# Design review: a nanobody against a DUF4136 domain-containing protein

The starting design was a 119-residue nanobody (VHH), modelled against strands, a loop and an adjoining helix of a DUF4136 domain-containing protein from Sphaerotilaceae.

Target: MLFRRLFLIALASSLAACAQAPTQRLAATAQAVKSVRVYAWSNHDPALTAPARDQFVETLRRNGLTSTGVIELPRPLANPKALESLWAERPTDGATHALVLTRQFEQTQGGMRYIRYEAVLWDPATRQLVWLGTLASAASHDPLQTGPRAAHDAAKRAEQLAADLLRGLERDGFFTLSGQAPRDAKGEPIGPTWLPLELR

Starting design: EVQLVESGGGLVQPGGSLRLSCAASGRTFRTYTIGWFRQAPGQEREFVALIGPGGLFIDYSDSAKGRFTISRDNAKNTVYLQMNSLKPEDTGVYFCAAAEALSDTYDYWGQGTQVTVSS

Structure prediction before any mutation:
Amino acid sequence: MLFRRLFLIALASSLAACAQAPTQRLAATAQAVKSVRVYAWSNHDPALTAPARDQFVETLRRNGLTSTGVIELPRPLANPKALESLWAERPTDGATHALVLTRQFEQTQGGMRYIRYEAVLWDPATRQLVWLGTLASAASHDPLQTGPRAAHDAAKRAEQLAADLLRGLERDGFFTLSGQAPRDAKGEPIGPTWLPLELR
Amino acid sequence: EVQLVESGGGLVQPGGSLRLSCAASGRTFRTYTIGWFRQAPGQEREFVALIGPGGLFIDYSDSAKGRFTISRDNAKNTVYLQMNSLKPEDTGVYFCAAAEALSDTYDYWGQGTQVTVSS
Repeated sequence: MLFRRLFLIALASSLAACAQAPTQRLAATAQAVKSVRVYAWSNHDPALTAPARDQFVETLRRNGLTSTGVIELPRPLANPKALESLWAERPTDGATHALVLTRQFEQTQGGMRYIRYEAVLWDPATRQLVWLGTLASAASHDPLQTGPRAAHDAAKRAEQLAADLLRGLERDGFFTLSGQAPRDAKGEPIGPTWLPLELR
Repeated sequence: EVQLVESGGGLVQPGGSLRLSCAASGRTFRTYTIGWFRQAPGQEREFVALIGPGGLFIDYSDSAKGRFTISRDNAKNTVYLQMNSLKPEDTGVYFCAAAEALSDTYDYWGQGTQVTVSS
């Protein structure tokens, strides 16, 4: 009784101090994933469309997770059979798992634009969902901006989403980072995207 | 083990809108497919919409397509059904239900919320 209460208090304090997006392992045991095919229902989010999606893929690859690309979905999948059909269309690209990203609410708070994705890892060999995660990005809000600033913001958000994916997979036993944090092209650590409580 | 509570039903005129909520208790919400079903008096319960874990899958009945939108907010353990362009034939008790992961068997049901579309 006492140890359970002390543990719950400590856990609650830790969660409040490190408001990281939640993840959940669905498989009874996790096996390392080295290669994914990414499908995204992003509603044309620049961070997951060309050209910034190449930064998402490269950030994964640089940190040890191969992505065969990001395939934009024009609408949510209707059922598991639709996912199986999509998977079968590219049988030779070397990916072992499907990663499906679904865009959540975009919300502006405190001058920051937060865009969140729900992530699902699917194992085609067992036809099972094996992992759920949340990926987050943040940038200054400027919906009318175009040009180099907008491209830079999209590339930065792509790196944030990739880093959140790698952390989530490592947390639940599907991936191992070589260091304490995912690295950007300059070798600098990519820190976690902290979400306000309302968006977690 | 999972409890579901619907809310947001009411009386509305044809062409109007309502947003239903399905609040879930427990830590299993994220792993479930949540479906909305409805039952008119003297009719069998019928499928309206579903949303899978992580929003992975979304589907609608033919009568709901284009008028209804399902969404989920995992932080609030809630699924929403936005119903627009309501018609008298949409009248009925709306239930939310939960199926484990990719199962198409719904083991947990809410109590229902009444929706009445009448002038």

Numbering runs sequentially along each chain, with no antibody scheme applied. All structures were computed, and the effect of each replacement was inferred from those predictions rather than measured.

In the binder's CDR2, P53 lay against target L129 and L132, and L56 against target V100, V120 and L129, all on strands. Binder F57 covered target L77 through P80 and L83, where the loop entered the helix. Binder I58 touched target P76 and made a backbone-to-backbone hydrogen bond with L77.

In CDR1, R30 formed a salt bridge with target E118 and hydrogen bonds to T134 and the P22 backbone, while binder T31 met target Q24 and L26. CDR3 placed L102 against target P80 and L129. From the framework, N74 hydrogen-bonded to target E118 and A75 touched target R200.

## L to D at position 56, L to R at position 102

Versus the starting design, this candidate was predicted to be much the weaker binder, with no reliable pose. Both leucines had covered nonpolar surface around target L129. Charged side chains would probably shed water there without finding a compensating partner.

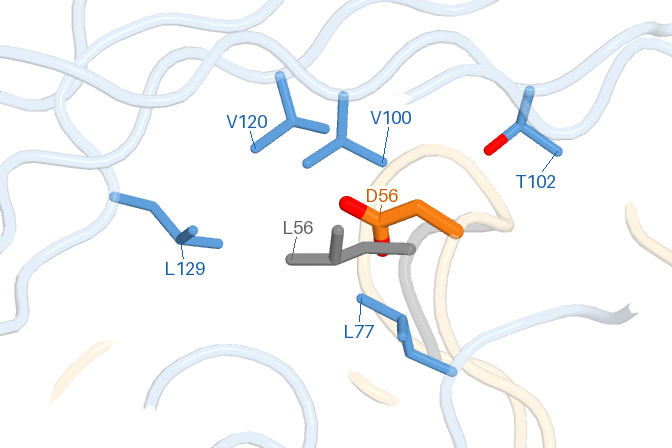
L to D at position 56, laid onto the earlier pose, with the old side chain gray, the new one orange and target residues including V100, V120 and L129 blue. Here and below, any dashes link polar atoms that lie close in one sampled model; only those that persist from model to model count as bonds in the text.

## G to E at position 54, I to D at position 58

Modeling suggested that the binder lost much of its affinity, and its placement became uncertain. Binder G54 had grazed target T102, Q104, E118 and V120, so glutamate may have been crowded or repelled by E118. Aspartate also removed the nonpolar side chain beside target P76.

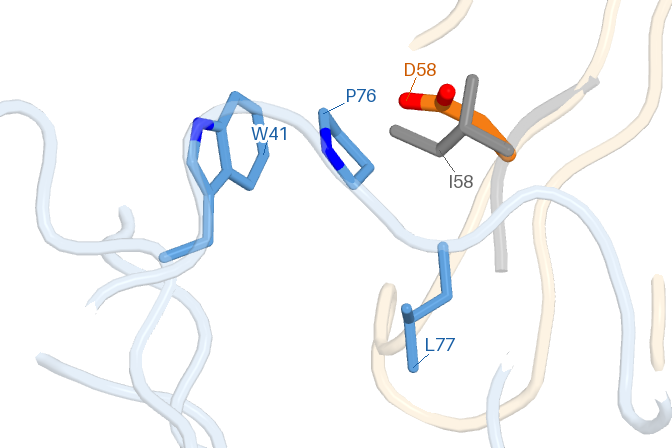
I to D at position 58, overlaid on the earlier pose beside target W41, P76 and L77.

## T to S at position 31, G to Q at position 54

Far weaker binding was computed for this pair, without a dependable pose. Serine lacked a methyl group that may have helped binder T31 rest on target Q24 and L26. Glutamine added bulk without charge, hinting at limited room around binder position 54, although neither replacement was tested alone.

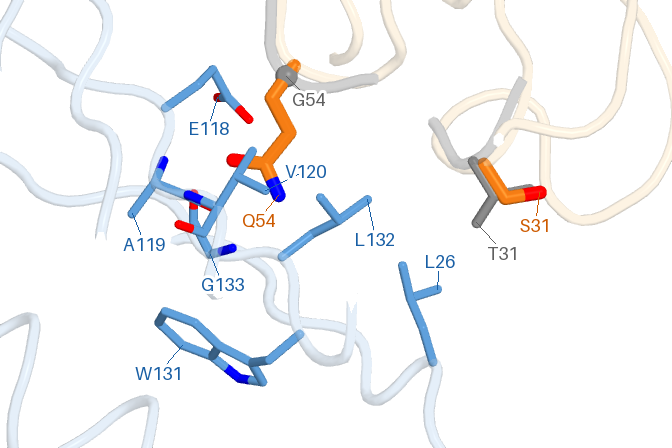
G to Q at position 54 and T to S at position 31, laid onto the earlier pose near target L26, E118, V120 and L132.

## L to F at position 50, F to S at position 57

The binder bearing these replacements fell far below the starting design in the predictions and could not be placed confidently. Binder L50 had only brushed target A78, whereas F57 had spread across the target's loop-to-helix junction. Losing that aromatic ring seemed the likelier cause.

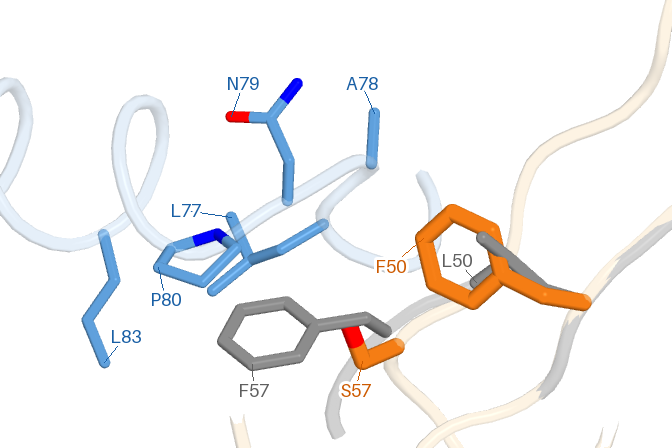
F to S at position 57 and L to F at position 50, overlaid on the earlier pose by target L77 through P80 and L83.

## G to S at position 55, E to K at position 100, A to G at position 101

The predicted change in binding was an increase, and all three replacements were carried forward. Binder S55 rested against target T102, which glycine had scarcely reached, and binder D59 gained contact with target A78. Binder R30 lost its hydrogen bonds to target P22 and T134.

Serine may have filled a small gap. The two CDR3 positions had no steady target contact before or after, but could have acted through charge or loop shape.

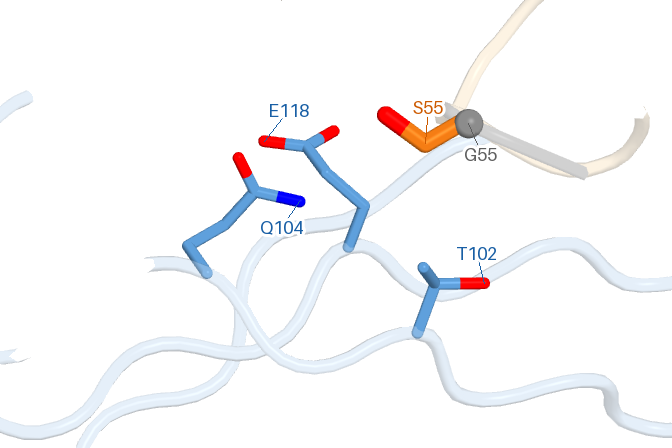
G to S at position 55, with target T102, Q104 and E118.

## F to K at position 57, I to M at position 58

These replacements were predicted to weaken binding greatly relative to the best design so far, leaving no trustworthy pose. Flexible, charged lysine was probably a poor substitute for the flat ring over target L77 through P80. Methionine stayed nonpolar but may have fitted target P76 less well.

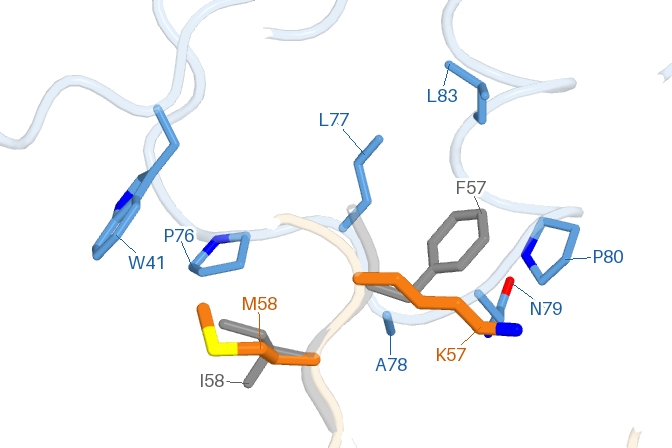
F to K at position 57 and I to M at position 58, laid onto the earlier pose along target P76 through P80.

## R to M at position 30, F to H at position 57, I to R at position 58

Against the best design so far, this candidate was expected to bind far more weakly, and its pose was unresolved. Methionine could not preserve the salt bridge to target E118. Histidine and arginine brought polarity where nonpolar side chains had lain along the target loop, plausibly adding to the loss.

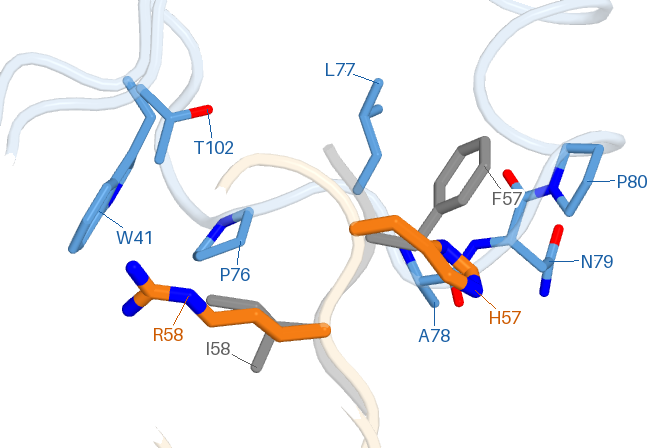
F to H at position 57 and I to R at position 58, overlaid on the earlier pose near target W41 and P76 through P80.

## R to K at position 30, D to I at position 59

Modeling indicated a large loss of affinity, with no settled placement. Binder R30 had paired with target E118 and leaned on L132, and lysine kept its charge but not its reach or broad hydrogen-bonding tip. Branched isoleucine might also have disturbed the contact between binder D59 and target A78.

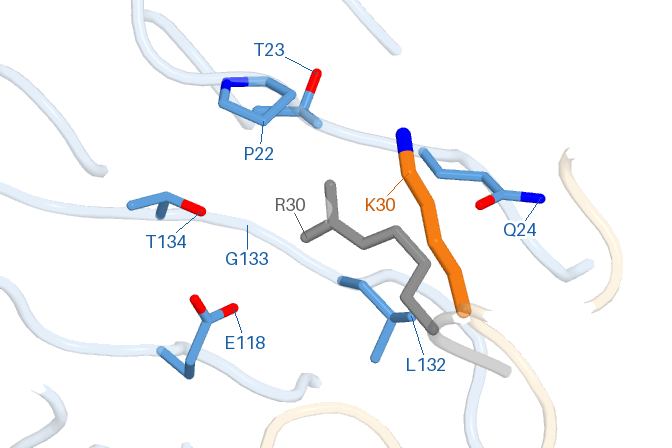
R to K at position 30, with target residues including P22, E118, L132 and T134.

## S to T at position 55, L to I at position 102

Computed binding was much weaker for this pair, and no convincing pose emerged. Binder S55 had touched target T102, and binder L102 had touched target P80 and L129. Both replacements introduced branching next to the backbone, perhaps awkwardly, but the contacts did not explain so large a drop.

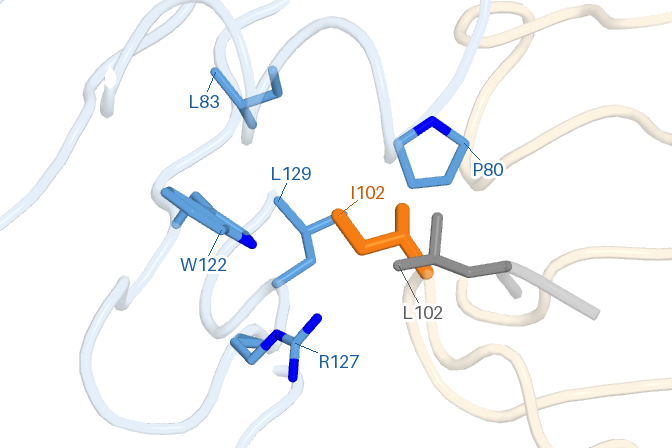
L to I at position 102, among target P80, L83, W122, R127 and L129.

## R to Q at position 30, L to G at position 50, L to T at position 102

The binder carrying these replacements was predicted to underperform the best design so far by a wide margin. Its Q30 lost the salt bridge to target E118 and only skimmed Q24 and L132. Glycine gave up a faint contact with target A78, and threonine kept target P80 but lost L129. The losses probably added up.

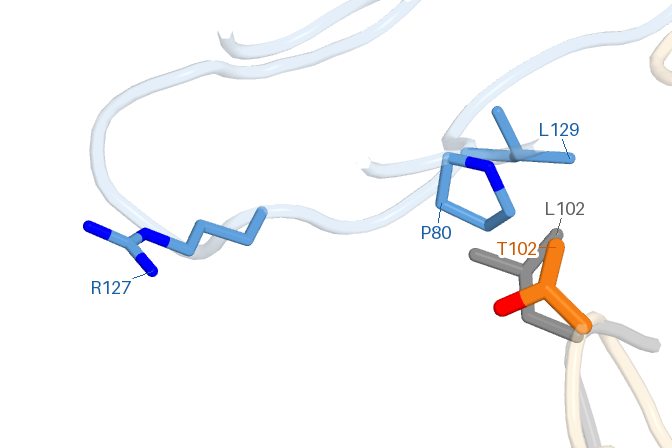
L to T at position 102, with target P80, R127 and L129.

## T to N at position 28, T to I at position 31, G to V at position 101

The modelled change in binding was a large decrease. Binder N28 gained a hydrogen bond to target Q24, and isoleucine kept the contact with target L26. Binder S55 and D73 gained contacts with target Q104 and F105, respectively.

However, binder V101 now occupied target L129, binder L102 lost that contact, and binder D59 left target A78. Valine may have rearranged CDR3 unfavorably, though the contacts gave no clear explanation.

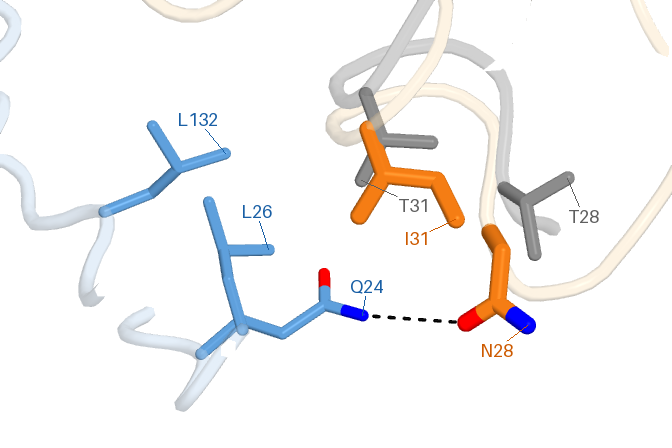
T to I at position 31 and T to N at position 28, with target Q24, L26 and L132.

## T to D at position 28, D to E at position 104

This pair was predicted to improve binding, and both replacements were kept. Binder T28 had lacked a steady contact, whereas D28 hydrogen-bonded to target Q24, whose amide suits a carboxylate partner. The longer binder E104 just reached target P80. The hydrogen bond may have helped, but asparagine had also made one in a much poorer candidate.

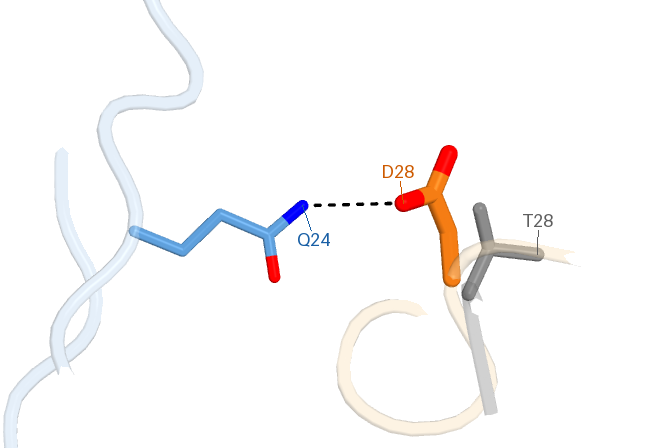
T to D at position 28, beside target Q24.

## P to L at position 53, G to W at position 54

Compared with the best design so far, this candidate was predicted to be a far weaker binder. Its L53 met target L132 instead of L129, and tryptophan spread over target P22 through Q24, E118, L132 and G133.

The pose shifted: binder L56 gained contacts with target T102, E118 and A119, while binder D28 and S55 lost their hydrogen bonds to target Q24 and T102, respectively. The added bulk apparently made new contacts at the expense of a better fit.

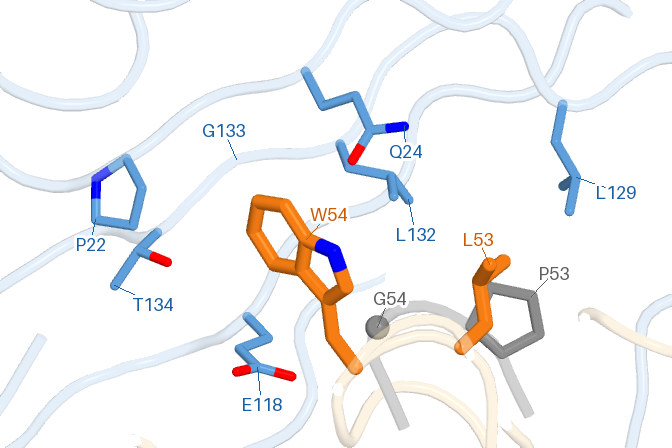
G to W at position 54 and P to L at position 53, with target residues including Q24, E118, L129 and L132.

## D to Q at position 28, S to P at position 55

Modeling pointed to sharply reduced affinity and gave no reliable pose. In the best design so far, S55 had made a backbone hydrogen bond with target T102 and another hydrogen bond with Q104. Proline, lacking both an amide hydrogen and a hydroxyl, probably disrupted this arrangement. Glutamine may also have disturbed the bond to target Q24.

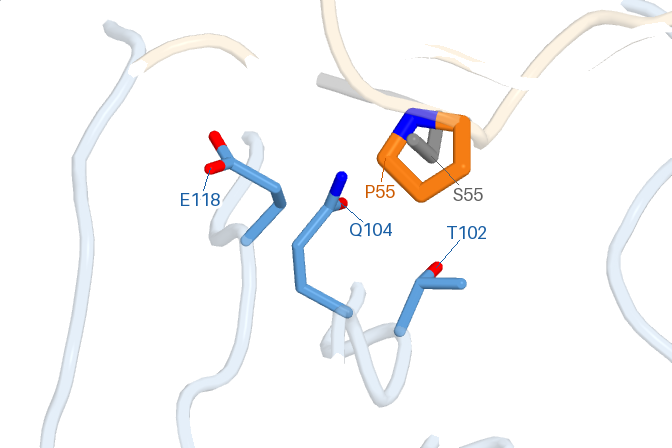
S to P at position 55, with target T102, Q104 and E118.

## T to I at position 31, L to M at position 102

Tighter binding was computed for this pair, and both replacements were carried forward. Binder M102 retained target P80 and L129 and added L83 and W122, suggesting that its unbranched chain reached farther into the nonpolar patch. Binder E104 also settled against target P80.

Binder I31 rested on target L26, which threonine had by then only grazed. The same isoleucine had appeared in a much poorer candidate, and neither replacement could be credited alone.

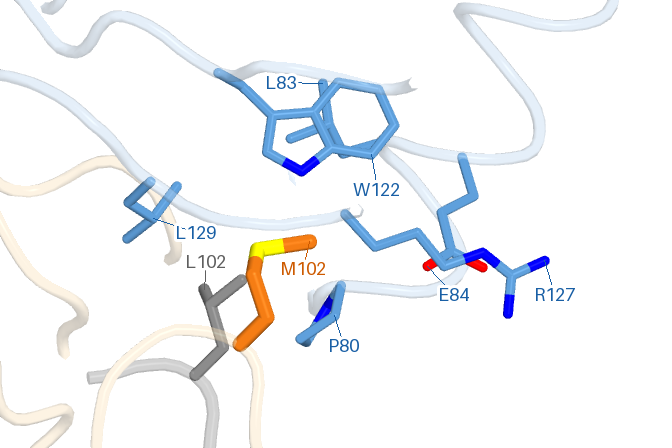
L to M at position 102, among target residues including P80, L83, W122 and L129.

## R to T at position 30, L to V at position 56, I to T at position 58

In the predictions, the binder bearing these replacements trailed far behind the best design so far, with an uncertain pose. The original side chains had touched, in turn, target L132, the V100, V120 and L129 patch, and P76. Each replacement was smaller and probably covered its site less fully.

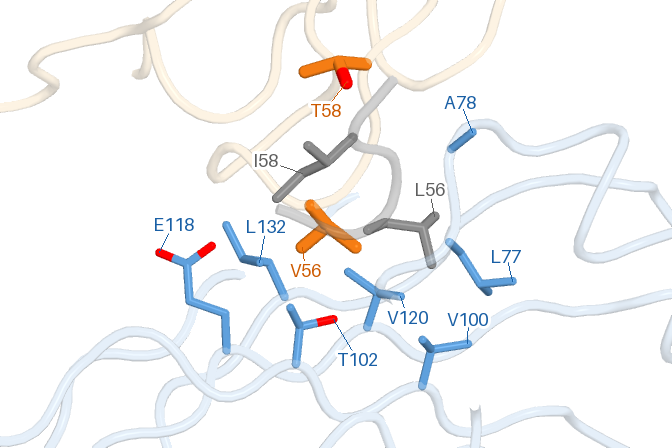
L to V at position 56 and I to T at position 58, with target residues including L77, V100 and V120.

## L to D at position 56, F to M at position 57

These replacements were expected to weaken binding severely, and the binder could not be reliably positioned. Aspartate again put a charge where leucine had covered target V100, V120 and L129. Methionine remained nonpolar but may have lacked the breadth to span target L77 through P80.

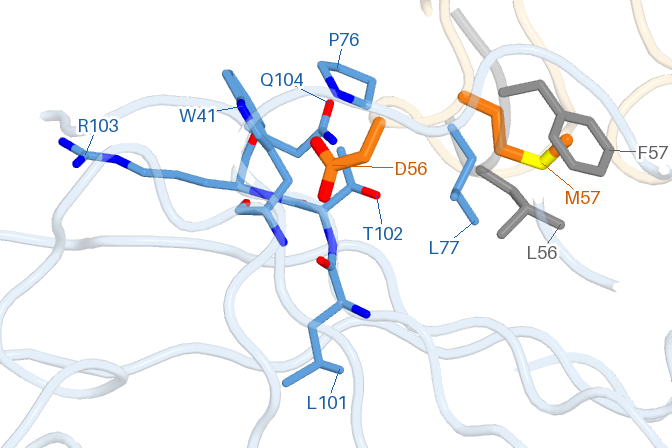
F to M at position 57 and L to D at position 56, laid onto the earlier pose near target P76, L77 and T102.

## The final design and what this target wants

The best design overall came from the candidate that added I31 and M102 to the previously retained D28, S55, K100, G101 and E104. It was predicted to bind far better than the starting design, with a confidently modelled interface.

Final design: EVQLVESGGGLVQPGGSLRLSCAASGRDFRIYTIGWFRQAPGQEREFVALIGPGSLFIDYSDSAKGRFTISRDNAKNTVYLQMNSLKPEDTGVYFCAAAKGMSETYDYWGQGTQVTVSS

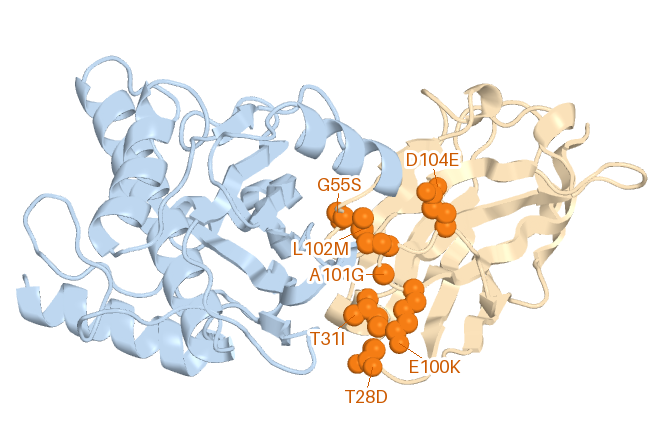
The whole final complex, with the target pale blue, the binder pale orange and side chains that differ from the start as orange spheres.

Because replacements always came in groups, preferences at single positions remained inferences. The predictions favored a nonpolar CDR2 core: P53 on target L129, leucine at position 56 on target V100, V120 and L129, and phenylalanine at position 57 over target L77 through P80. Isoleucine at position 58 completed it, lying on target P76 with its backbone bonded to L77. Within CDR2, small residues were favored at positions 54 and 55, namely glycine and a serine next to target T102.

Around that core, the predictions favored a long, flexible, nonpolar side chain at binder position 102, with methionine reaching target P80, L83, W122 and L129. In CDR1 they favored aspartate at position 28 for target Q24, isoleucine at position 31 for target L26, and keeping R30, which ended on target L132 without its original salt bridge. Binder D59 and E104 added contacts with target A78 and P80, respectively.

The predictions disfavored candidates with charged, polar or smaller side chains at binder positions 56 to 58, added bulk at position 54, threonine or proline at position 55, or arginine, isoleucine or threonine at position 102. They also disfavored new contacts that came with the displacement of existing ones.